# Nanobody swaps against an Actinomycetes nucleotidyl transferase domain protein

The target was the polymerase nucleotidyl transferase domain-containing protein from Actinomycetes.

Target sequence: MHEVVESKRHEVELLCRELSVRRLDVFGSAVGDAFDAESSDLDVLVEFGEAAGVDYFDHYFSLKEGLERIFGRSVDVVTVSSIKNPYFKKDVMRTREALYAA

Starting nanobody, numbered sequentially rather than by an antibody scheme: QVQLVESGGGLVQAGGSLRLSCAASGFTFDRIVIAWFRRAPGKEREFVAAILWDNGVIFYTDSVKGRFTISRDHAKNTVSLQMNSLRPEDTAVYYCAALPRNPRSLSVESFQYWGQGTRVTVSA

Structure prediction before any mutation:
């Protein structure tokens, strides 16, 4: 996990508790050597503890905006169910690194 | 010329199925949210389901979870709503709506673009 991401762990934990996040992982370039601290977008995989339609949507975008504020960059927030390509899904699940777990 | 065109509405008996489709055109599709809302007779529009076009993240209102499935087709620029195990309470005009920027909420007021609606009637 890149130091730009690791250095913000505490702030991410506070945000995730506020928004009832069960688990948040980083994947993609932030867990490998390809992350550019000045230009790379951040990819995260989220699981919420309880999904209640409108509340879940509000929490999703609050999480996205909060992470973008914390990291100062675009953050792509995805769920496991949104990943349809099975080869990509397997790679994400194999390489993900936890940033928060409730 | 942003356009949303719904299709697939009709009359069905309780327990039956319908598939709604929303054809979208004139959008920049990099950060668009496409959603289904519905308005039952005498009621306000309420959120049903949404999908984020770029990454496929999906949201449902509680009353339709497990019965309705939203999906997108990048090749056809369409969003579909498969409605199974329909109940009389699902009777409504169903609207496709779009929000071309990062939304703040799934409220009716947040969505800028709307289709004309397609009527779904579920008889007992």
């Amino acid at each position: 996990m890149h130091e730009v991401v690791e250095s913000k762990r505490h702030e991410v934990e506070l945000l995730c508790r506020e928004l009832s996040v069960r688990r948040l992982d980083v994947f993609g370039s932030a867990v490998g050597d390809a992350f550019d601290a000045e230009s790379s977008d951040l990819d995260v995989l989220v699981e919420f503890g309880e999904a209640a339609g409108v509340d879940y949507f509000d929490h999703y975008f609050s999480l996205k905006e909060g992470l973008e504020r914390i990291f100062g960059r675009s953050v792509d927030v995805v769920t496991v169910s949104s990943i349809k390509n099975p080869y990509f899904k397997k790679d994400v699940m194999r390489t993900r690194e936890a940033l928060y777990a409730a | 010329q942003v356009q949303l065109v719904e299709s697939g509405g009709g009359l069905v008996q309780a327990g039956g199925s319908l598939r709604l489709s929303c054809a979208a055109s004139g959008f920049t599709f990099d950060r668009i949210v496409i959603a289904w809302f519905r308005r039952a007779p005498g009621k306000e529009r309420e959120f049903v389901a949404a999908i984020l076009w770029d990454n496929g993240v999906i949201f449902y209102t509680d009353s339709v979870k497990g019965r309705f499935t939203i999906s997108r087709d990048h090749a056809k620029n369409t969003v579909s709503l498969q409605m199974n195990s329909l109940r009389p309470e699902d009777t409504a005009v169903y609207y496709c709506a779009a929000l071309p920027r990062n939304p703040r909420s799934l409220s009716v007021e947040s969505f800028q673009y709307w289709g004309q609606g397609t009527r779904v009637t579920v008889s007992a």

All structures and binding outcomes here were computed, and none was measured.

## Leu52Val

The Leu52Val swap in the binder's CDR2 performed about as well in silico as the starting design, which remained the incumbent. Leucine had rested against the target's Tyr60 and Phe61, whereas the shorter valine only grazed Phe61. The binder's Val33 and Phe59 both gained contact with that ring, which may have made up for the lost reach.

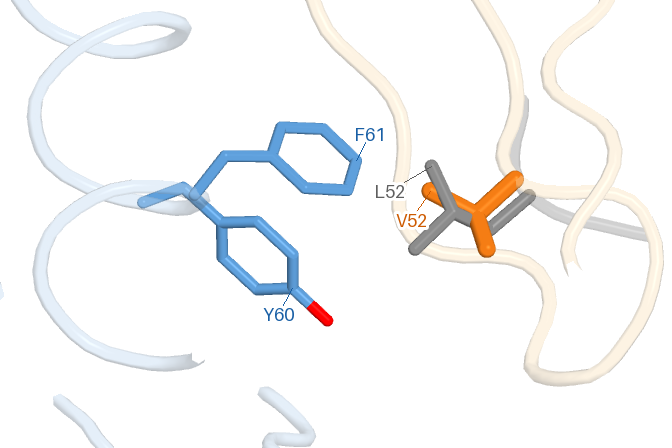
Leu52Val beside target Tyr60 and Phe61, with the old side chain in gray, the new one in orange and target residues in blue. The close-ups each come from a single predicted structure, whose polar contacts are dashed; the text goes by what most predictions agree on, which may be fewer bonds.

## Pro103Ala and Leu106Tyr

A mutant combining Pro103Ala and Leu106Tyr in CDR3 was expected to be a far weaker binder than the incumbent. Pro103 had lain against the target's Phe57 and Phe61, and Leu106 against Phe57. The mutant could not be placed reliably on the target. Losing proline's rigidity may have loosened the loop, or tyrosine may have crowded it, but the two effects could not be separated.

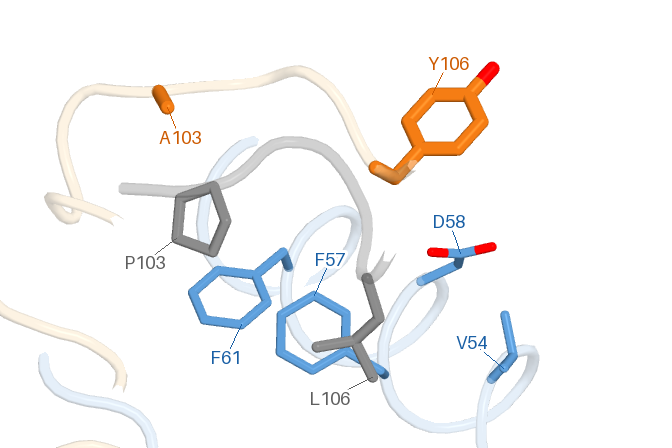
Pro103Ala and Leu106Tyr, laid onto the earlier design's pose, with target Val54, Phe57, Asp58 and Phe61.

## Val57His and Ser105Phe

With Val57His in CDR2 and Ser105Phe in CDR3, the binder underperformed the incumbent in silico by a wide margin. Its Val57 had leaned on the target's Tyr60, while Ser105 had only brushed the target's Phe57. No trustworthy binding arrangement emerged for the mutant. Both swaps put rings in place of small side chains, so crowding at either site was plausible.

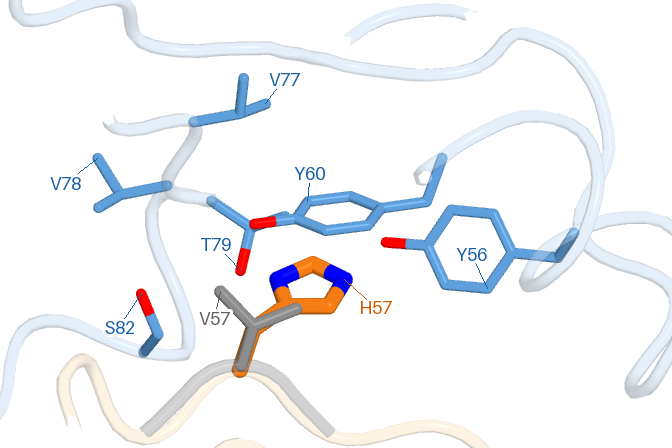
Val57His, laid onto the earlier design's pose, among target residues including Tyr56, Tyr60 and Val78.

## Arg104Phe and Leu106Val

Pairing Arg104Phe with Leu106Val in CDR3 gave a mutant expected to be a much weaker binder. In the incumbent, Arg104 formed a salt bridge with Glu65 on a target helix, and Leu106 covered the target's Phe57. The mutant's position on the target was uncertain. Phenylalanine cannot replace a charge pair and valine has less reach than leucine, so either swap could have contributed.

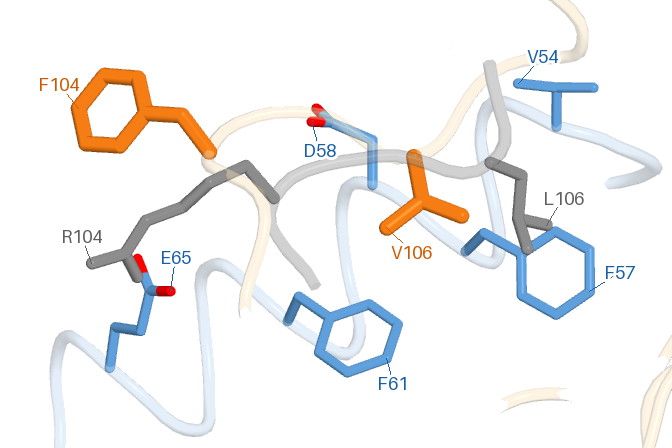
Arg104Phe and Leu106Val with target residues including Phe57, Phe61 and Glu65.

## Ile58Glu

The Ile58Glu mutant, altered in CDR2, outperformed the starting design in silico and became the incumbent. Isoleucine had made no lasting contact with the target, but glutamate formed a salt bridge with Lys84 in a target loop. The gain probably came from giving an unengaged position a charge complementary to its neighbor across the interface. Glu58 was carried forward.

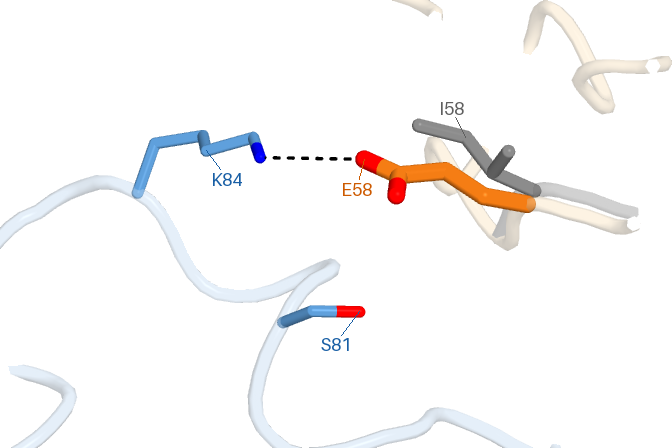
Ile58Glu with target Ser81 and Lys84.

## Leu52Gln

Leu52Gln in CDR2 was expected to make a weaker binder than the new incumbent. Glutamine kept leucine's contacts with the target's Tyr60 and Phe61 and added a hydrogen bond to Tyr60. Elsewhere, binder Phe59 reached target Phe61 and binder Leu106 reached target Val54, while binder Val57 lost target Val78. Burying a polar amide against aromatic rings may have cost more than the new hydrogen bond repaid.

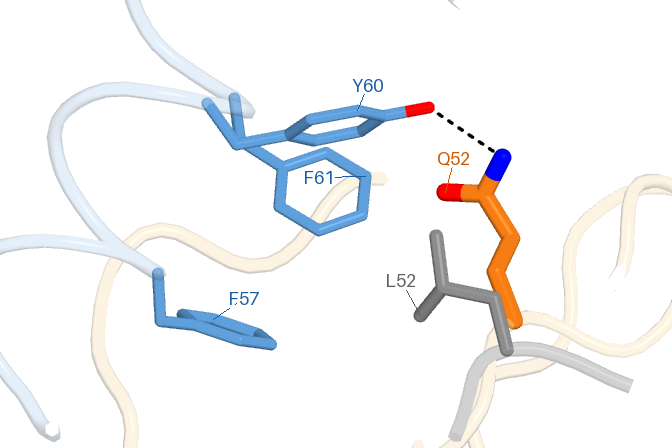
Leu52Gln with target Phe57, Tyr60 and Phe61.

## Leu106Tyr

Made alone, the CDR3 swap Leu106Tyr underperformed the incumbent in silico. Leucine had sat against the target's Phe57, and tyrosine touched both Phe57 and Phe61. However, the binder shifted, and its Pro103 came away from the target's Phe57. The larger ring seemed to win its extra contact by disturbing the fit of the surrounding loop.

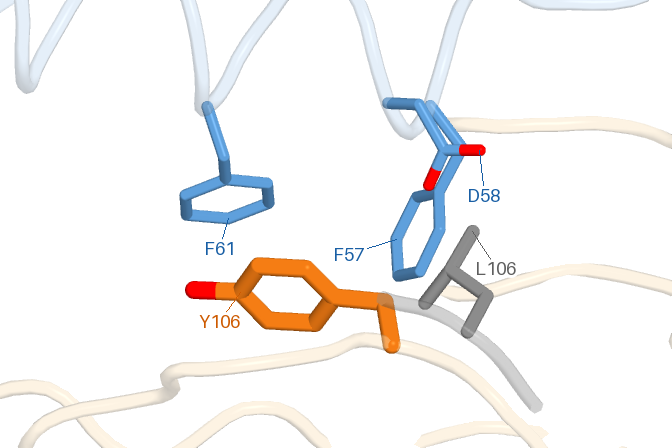
Leu106Tyr, with the old binder laid onto the new pose, beside target Phe57, Asp58 and Phe61.

## Val57Tyr

Swapping in tyrosine at a CDR2 position, Val57Tyr, gave what was expected to be a far weaker binder. The incumbent's valine nestled between the target's helical Tyr60 and its strand residue Val78. With tyrosine there, no dependable complex was predicted. The site probably lacked room for a ring, a reading that also fitted the earlier double mutant containing Val57His.

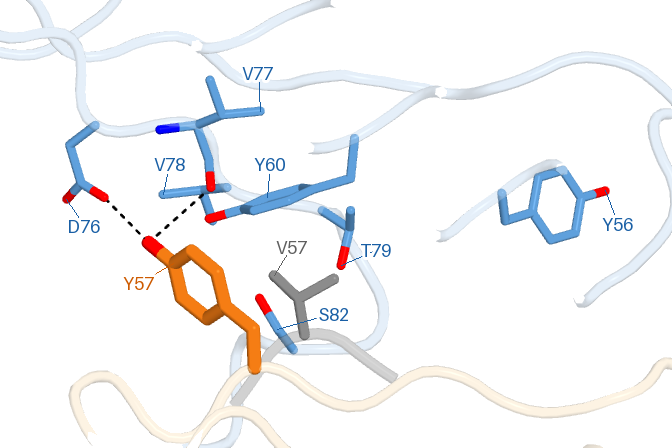
Val57Tyr among target residues including Tyr60, Val78 and Thr79.

## Asn55Phe

In silico, the CDR2 mutant Asn55Phe greatly underperformed the incumbent. Asparagine had made hydrogen bonds to the target's Tyr60, Asp76 and Val77 backbone, while resting on Val78. Phenylalanine lay against Asp76 and Val78 without any of those bonds, and the binder's Val57 lost its hold on target Val78. This stretch of target strand appeared to need a compact partner able to donate and accept hydrogen bonds.

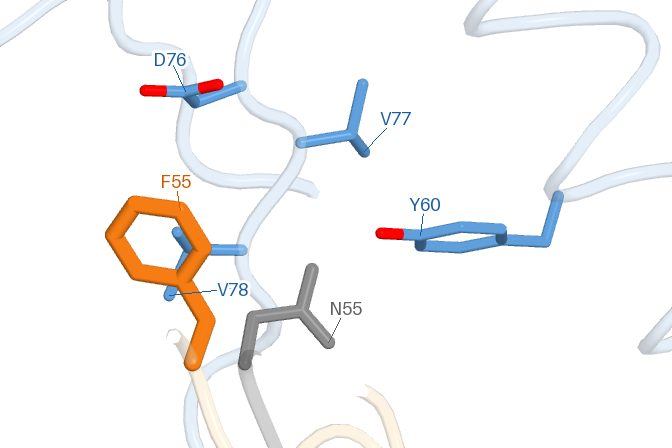
Asn55Phe with target Tyr60, Asp76, Val77 and Val78.

## Glu58Trp

The Glu58Trp mutant in CDR2 was expected to be a weaker binder than the incumbent. The salt bridge to the target's Lys84 gave way to tryptophan lying across target Ser81 and Ser82, and the binder's Val57 also met Ser82. Covering small polar residues with a large ring was apparently a poor exchange for the charge pair.

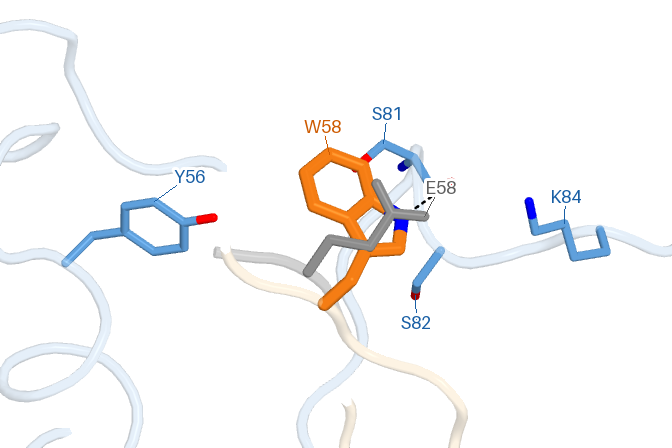
Glu58Trp with target Tyr56, Ser81, Ser82 and Lys84.

## Leu106Met

Leu106Met in CDR3 left predicted binding essentially unchanged, and the incumbent kept its leucine. Methionine settled against the target's Phe57 just as leucine had. Set beside the tyrosine result, this suggested that the position accepted a flexible hydrophobic chain of similar size more readily than a bulky ring.

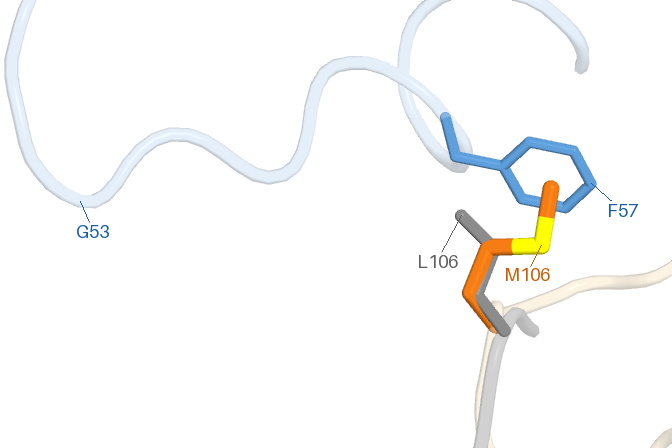
Leu106Met with target Gly53 and Phe57.

## Leu52Tyr and Phe59Leu

Together, the CDR2 swaps Leu52Tyr and Phe59Leu underperformed heavily in silico. In the incumbent, Leu52 met the target's Tyr60 and Phe61, and Phe59 sat among the target's Tyr56, Phe57 and Tyr60. The mutant found no convincing placement. Extra bulk at binder position 52 or the loss of the ring at 59 could each have spoiled the fit to this aromatic patch.

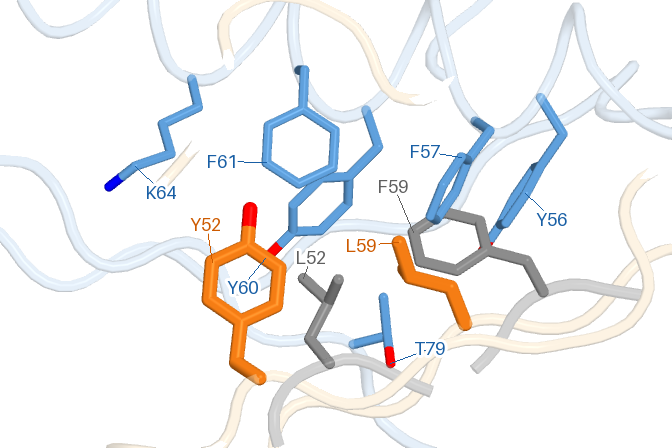
Leu52Tyr and Phe59Leu with target residues including Tyr56, Phe57, Tyr60 and Phe61.

## Ser105Thr

The CDR3 mutant Ser105Thr was expected to bind about as well as the incumbent and was not carried forward. Serine and threonine alike only skimmed the target's Phe57. An added methyl group at so marginal a contact seemed neither to fill useful space nor to get in the way.

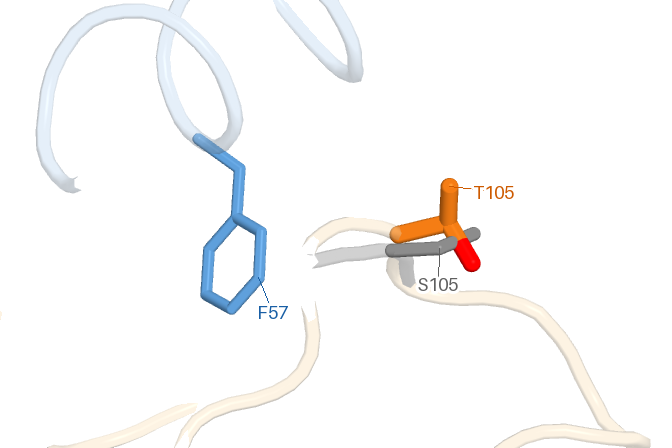
Ser105Thr with target Phe57.

## Gly56Ser and Phe59Ala

Gly56Ser with Phe59Ala, both in CDR2, was expected to yield a much weaker binder. The binder's Gly56 had made only glancing contact with target Ser82, while Phe59 had engaged the target's Tyr56, Phe57 and Tyr60. The modelled complex was too uncertain to show new contacts. Stripping away the ring was a likely cause, although replacing glycine can also strain a loop, and neither swap was tested alone.

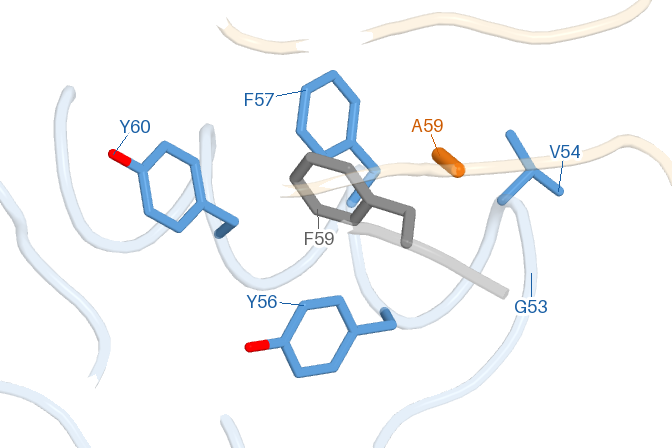
Phe59Ala with target residues including Tyr56, Phe57 and Tyr60.

## Asn55Lys and Phe59Asn

The mutant carrying Asn55Lys and Phe59Asn in CDR2 severely underperformed the incumbent in silico. Lys55 formed a salt bridge with the target's Asp76 but gave up asparagine's contacts with target Tyr60, Val77 and Val78. Of the target rings that Phe59 had touched, Asn59 kept only Tyr56.

The binder also moved. Its Arg31 met target Phe61, its Val33 and Leu52 met target Phe57, and its Val57 left target Val78. The new contacts apparently could not replace the lost hydrogen bonds and aromatic packing, though each swap's share was unknown.

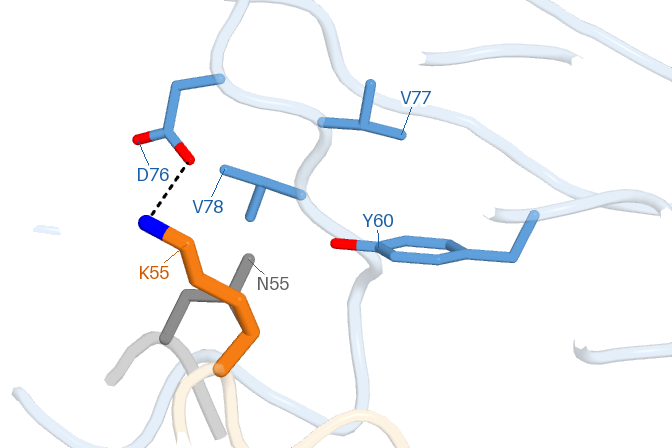
Asn55Lys with target Tyr60, Asp76, Val77 and Val78.

## Glu58Tyr

With Glu58Tyr in CDR2, the nanobody was expected to be a weaker binder. Tyrosine lay against the target's Ser81 and hydrogen-bonded to it, but the incumbent's salt bridge to target Lys84 was gone. As with tryptophan, a neutral contact nearby seemed to be worth less than pairing with the lysine.

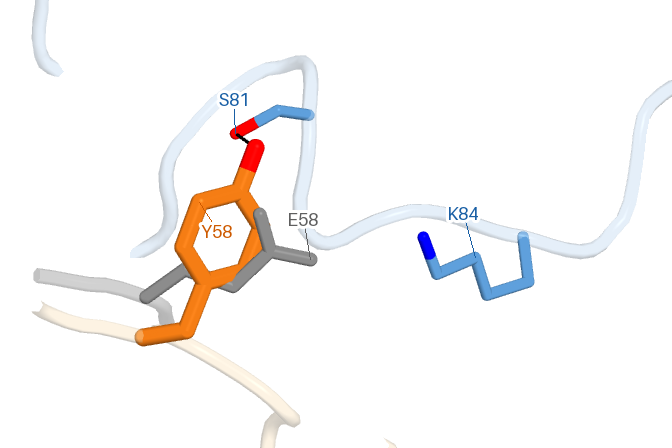
Glu58Tyr with target Ser81 and Lys84.

## Glu58Leu

Glu58Leu, at the same CDR2 position, underperformed the incumbent in silico. Leucine could not pair with the target's Lys84 and made only faint contact with target Tyr56. It resembled the original isoleucine in offering little to the interface, and its similarity in size to glutamate pointed to charge as the property that mattered.

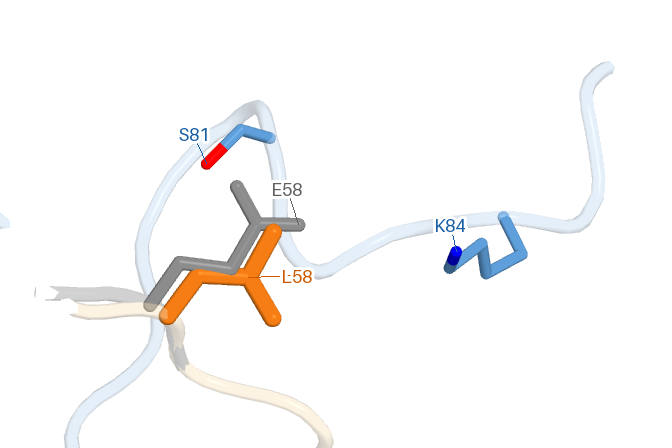
Glu58Leu with target Ser81 and Lys84.

## Glu58Thr and Arg104Lys

Combining Glu58Thr in CDR2 with Arg104Lys in CDR3 produced a mutant expected to be a weaker binder than the incumbent. Thr58 lost the salt bridge to target Lys84 and scarcely reached target Tyr56. Lys104, though still positive, lost the bridge to target Glu65 and merely grazed target Asp58. Lysine may have lacked arginine's reach and broad charged tip, but the loss at binder position 58 could also have explained the result.

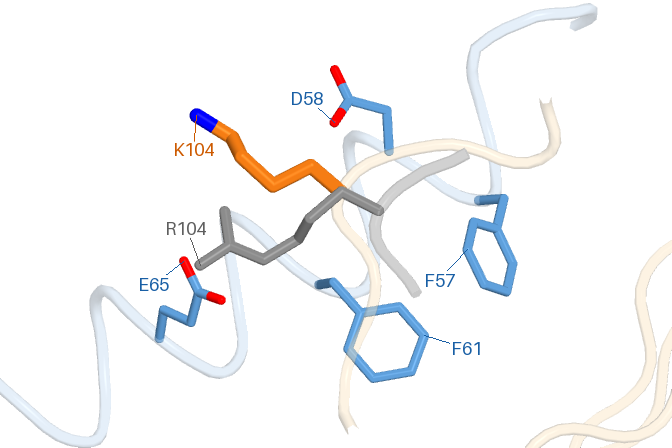
Arg104Lys with target Phe57, Asp58, Phe61 and Glu65.

## Ser107Thr and Glu109Lys

The CDR3 pair Ser107Thr and Glu109Lys outperformed the incumbent in silico, and both swaps were kept. Neither position held a steady contact with the target before or after. The binder's Arg104, however, gained a salt bridge to target Asp58 and a hydrogen bond to target Ser62. The effect was presumably indirect, through the loop's shape or charge, and the contacts did not reveal which swap was responsible.

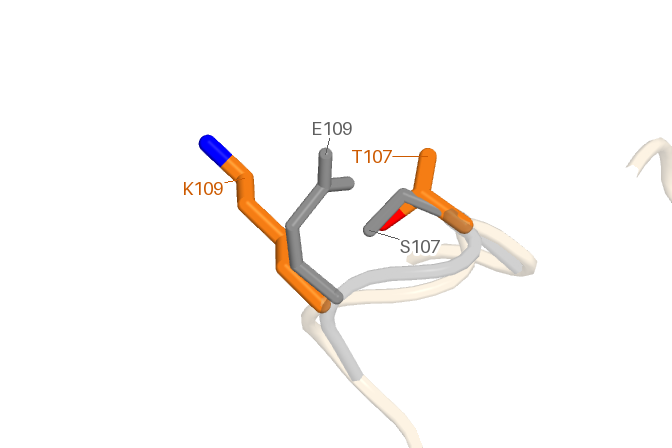
Ser107Thr and Glu109Lys, with no target residue close enough to be drawn.

## Ile58Glu, Ser107Thr and Glu109Lys together

The best design overall carried Ile58Glu, Ser107Thr and Glu109Lys. It was expected to be a far stronger binder than the starting nanobody, although its interface was predicted with only moderate confidence.

Final sequence: QVQLVESGGGLVQAGGSLRLSCAASGFTFDRIVIAWFRRAPGKEREFVAAILWDNGVEFYTDSVKGRFTISRDHAKNTVSLQMNSLRPEDTAVYYCAALPRNPRSLTVKSFQYWGQGTRVTVSA

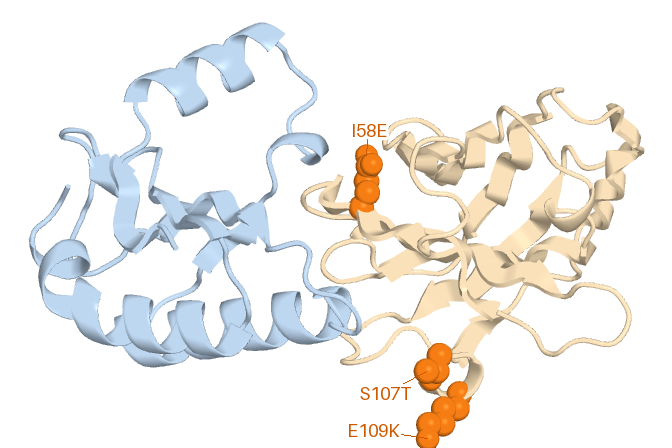
The whole final complex, with the target in pale blue, the binder in pale orange and the side chains that differ from the start as orange spheres.

## What this target wants from a binder

The predictions favored a close hydrophobic fit over the target's helical patch of Tyr56, Phe57, Tyr60 and Phe61. The binder covered it with Leu52, Val57 and Phe59 from CDR2, and with Pro103 and Leu106 from CDR3, joined by Asn102 against target Phe61. Modest nonpolar side chains suited binder positions 52 (leucine or valine), 57 (valine) and 106 (leucine or methionine). Every mutant lacking Phe59 or Pro103 fared far worse in silico, so both looked worth keeping, although neither was changed alone.

Around that patch, the predictions favored matched polar partners. These were a small amide at binder position 55 for the target's Tyr60, Asp76 and Val77 backbone, glutamate at 58 for target Lys84, and arginine at 104 for target Asp58, Ser62 and Glu65. The binder's Thr107 and Lys109 were favored as a pair, despite making no steady contact themselves.

The predictions disfavored the aromatic rings tried at binder positions 55, 57 and 106, glutamine at 52, and every neutral residue tried at 58. Several of those mutants gained contacts and were still expected to be weaker binders. Both swapped designs that were kept added a salt bridge, and did so by changing positions that had made no steady contact with the target.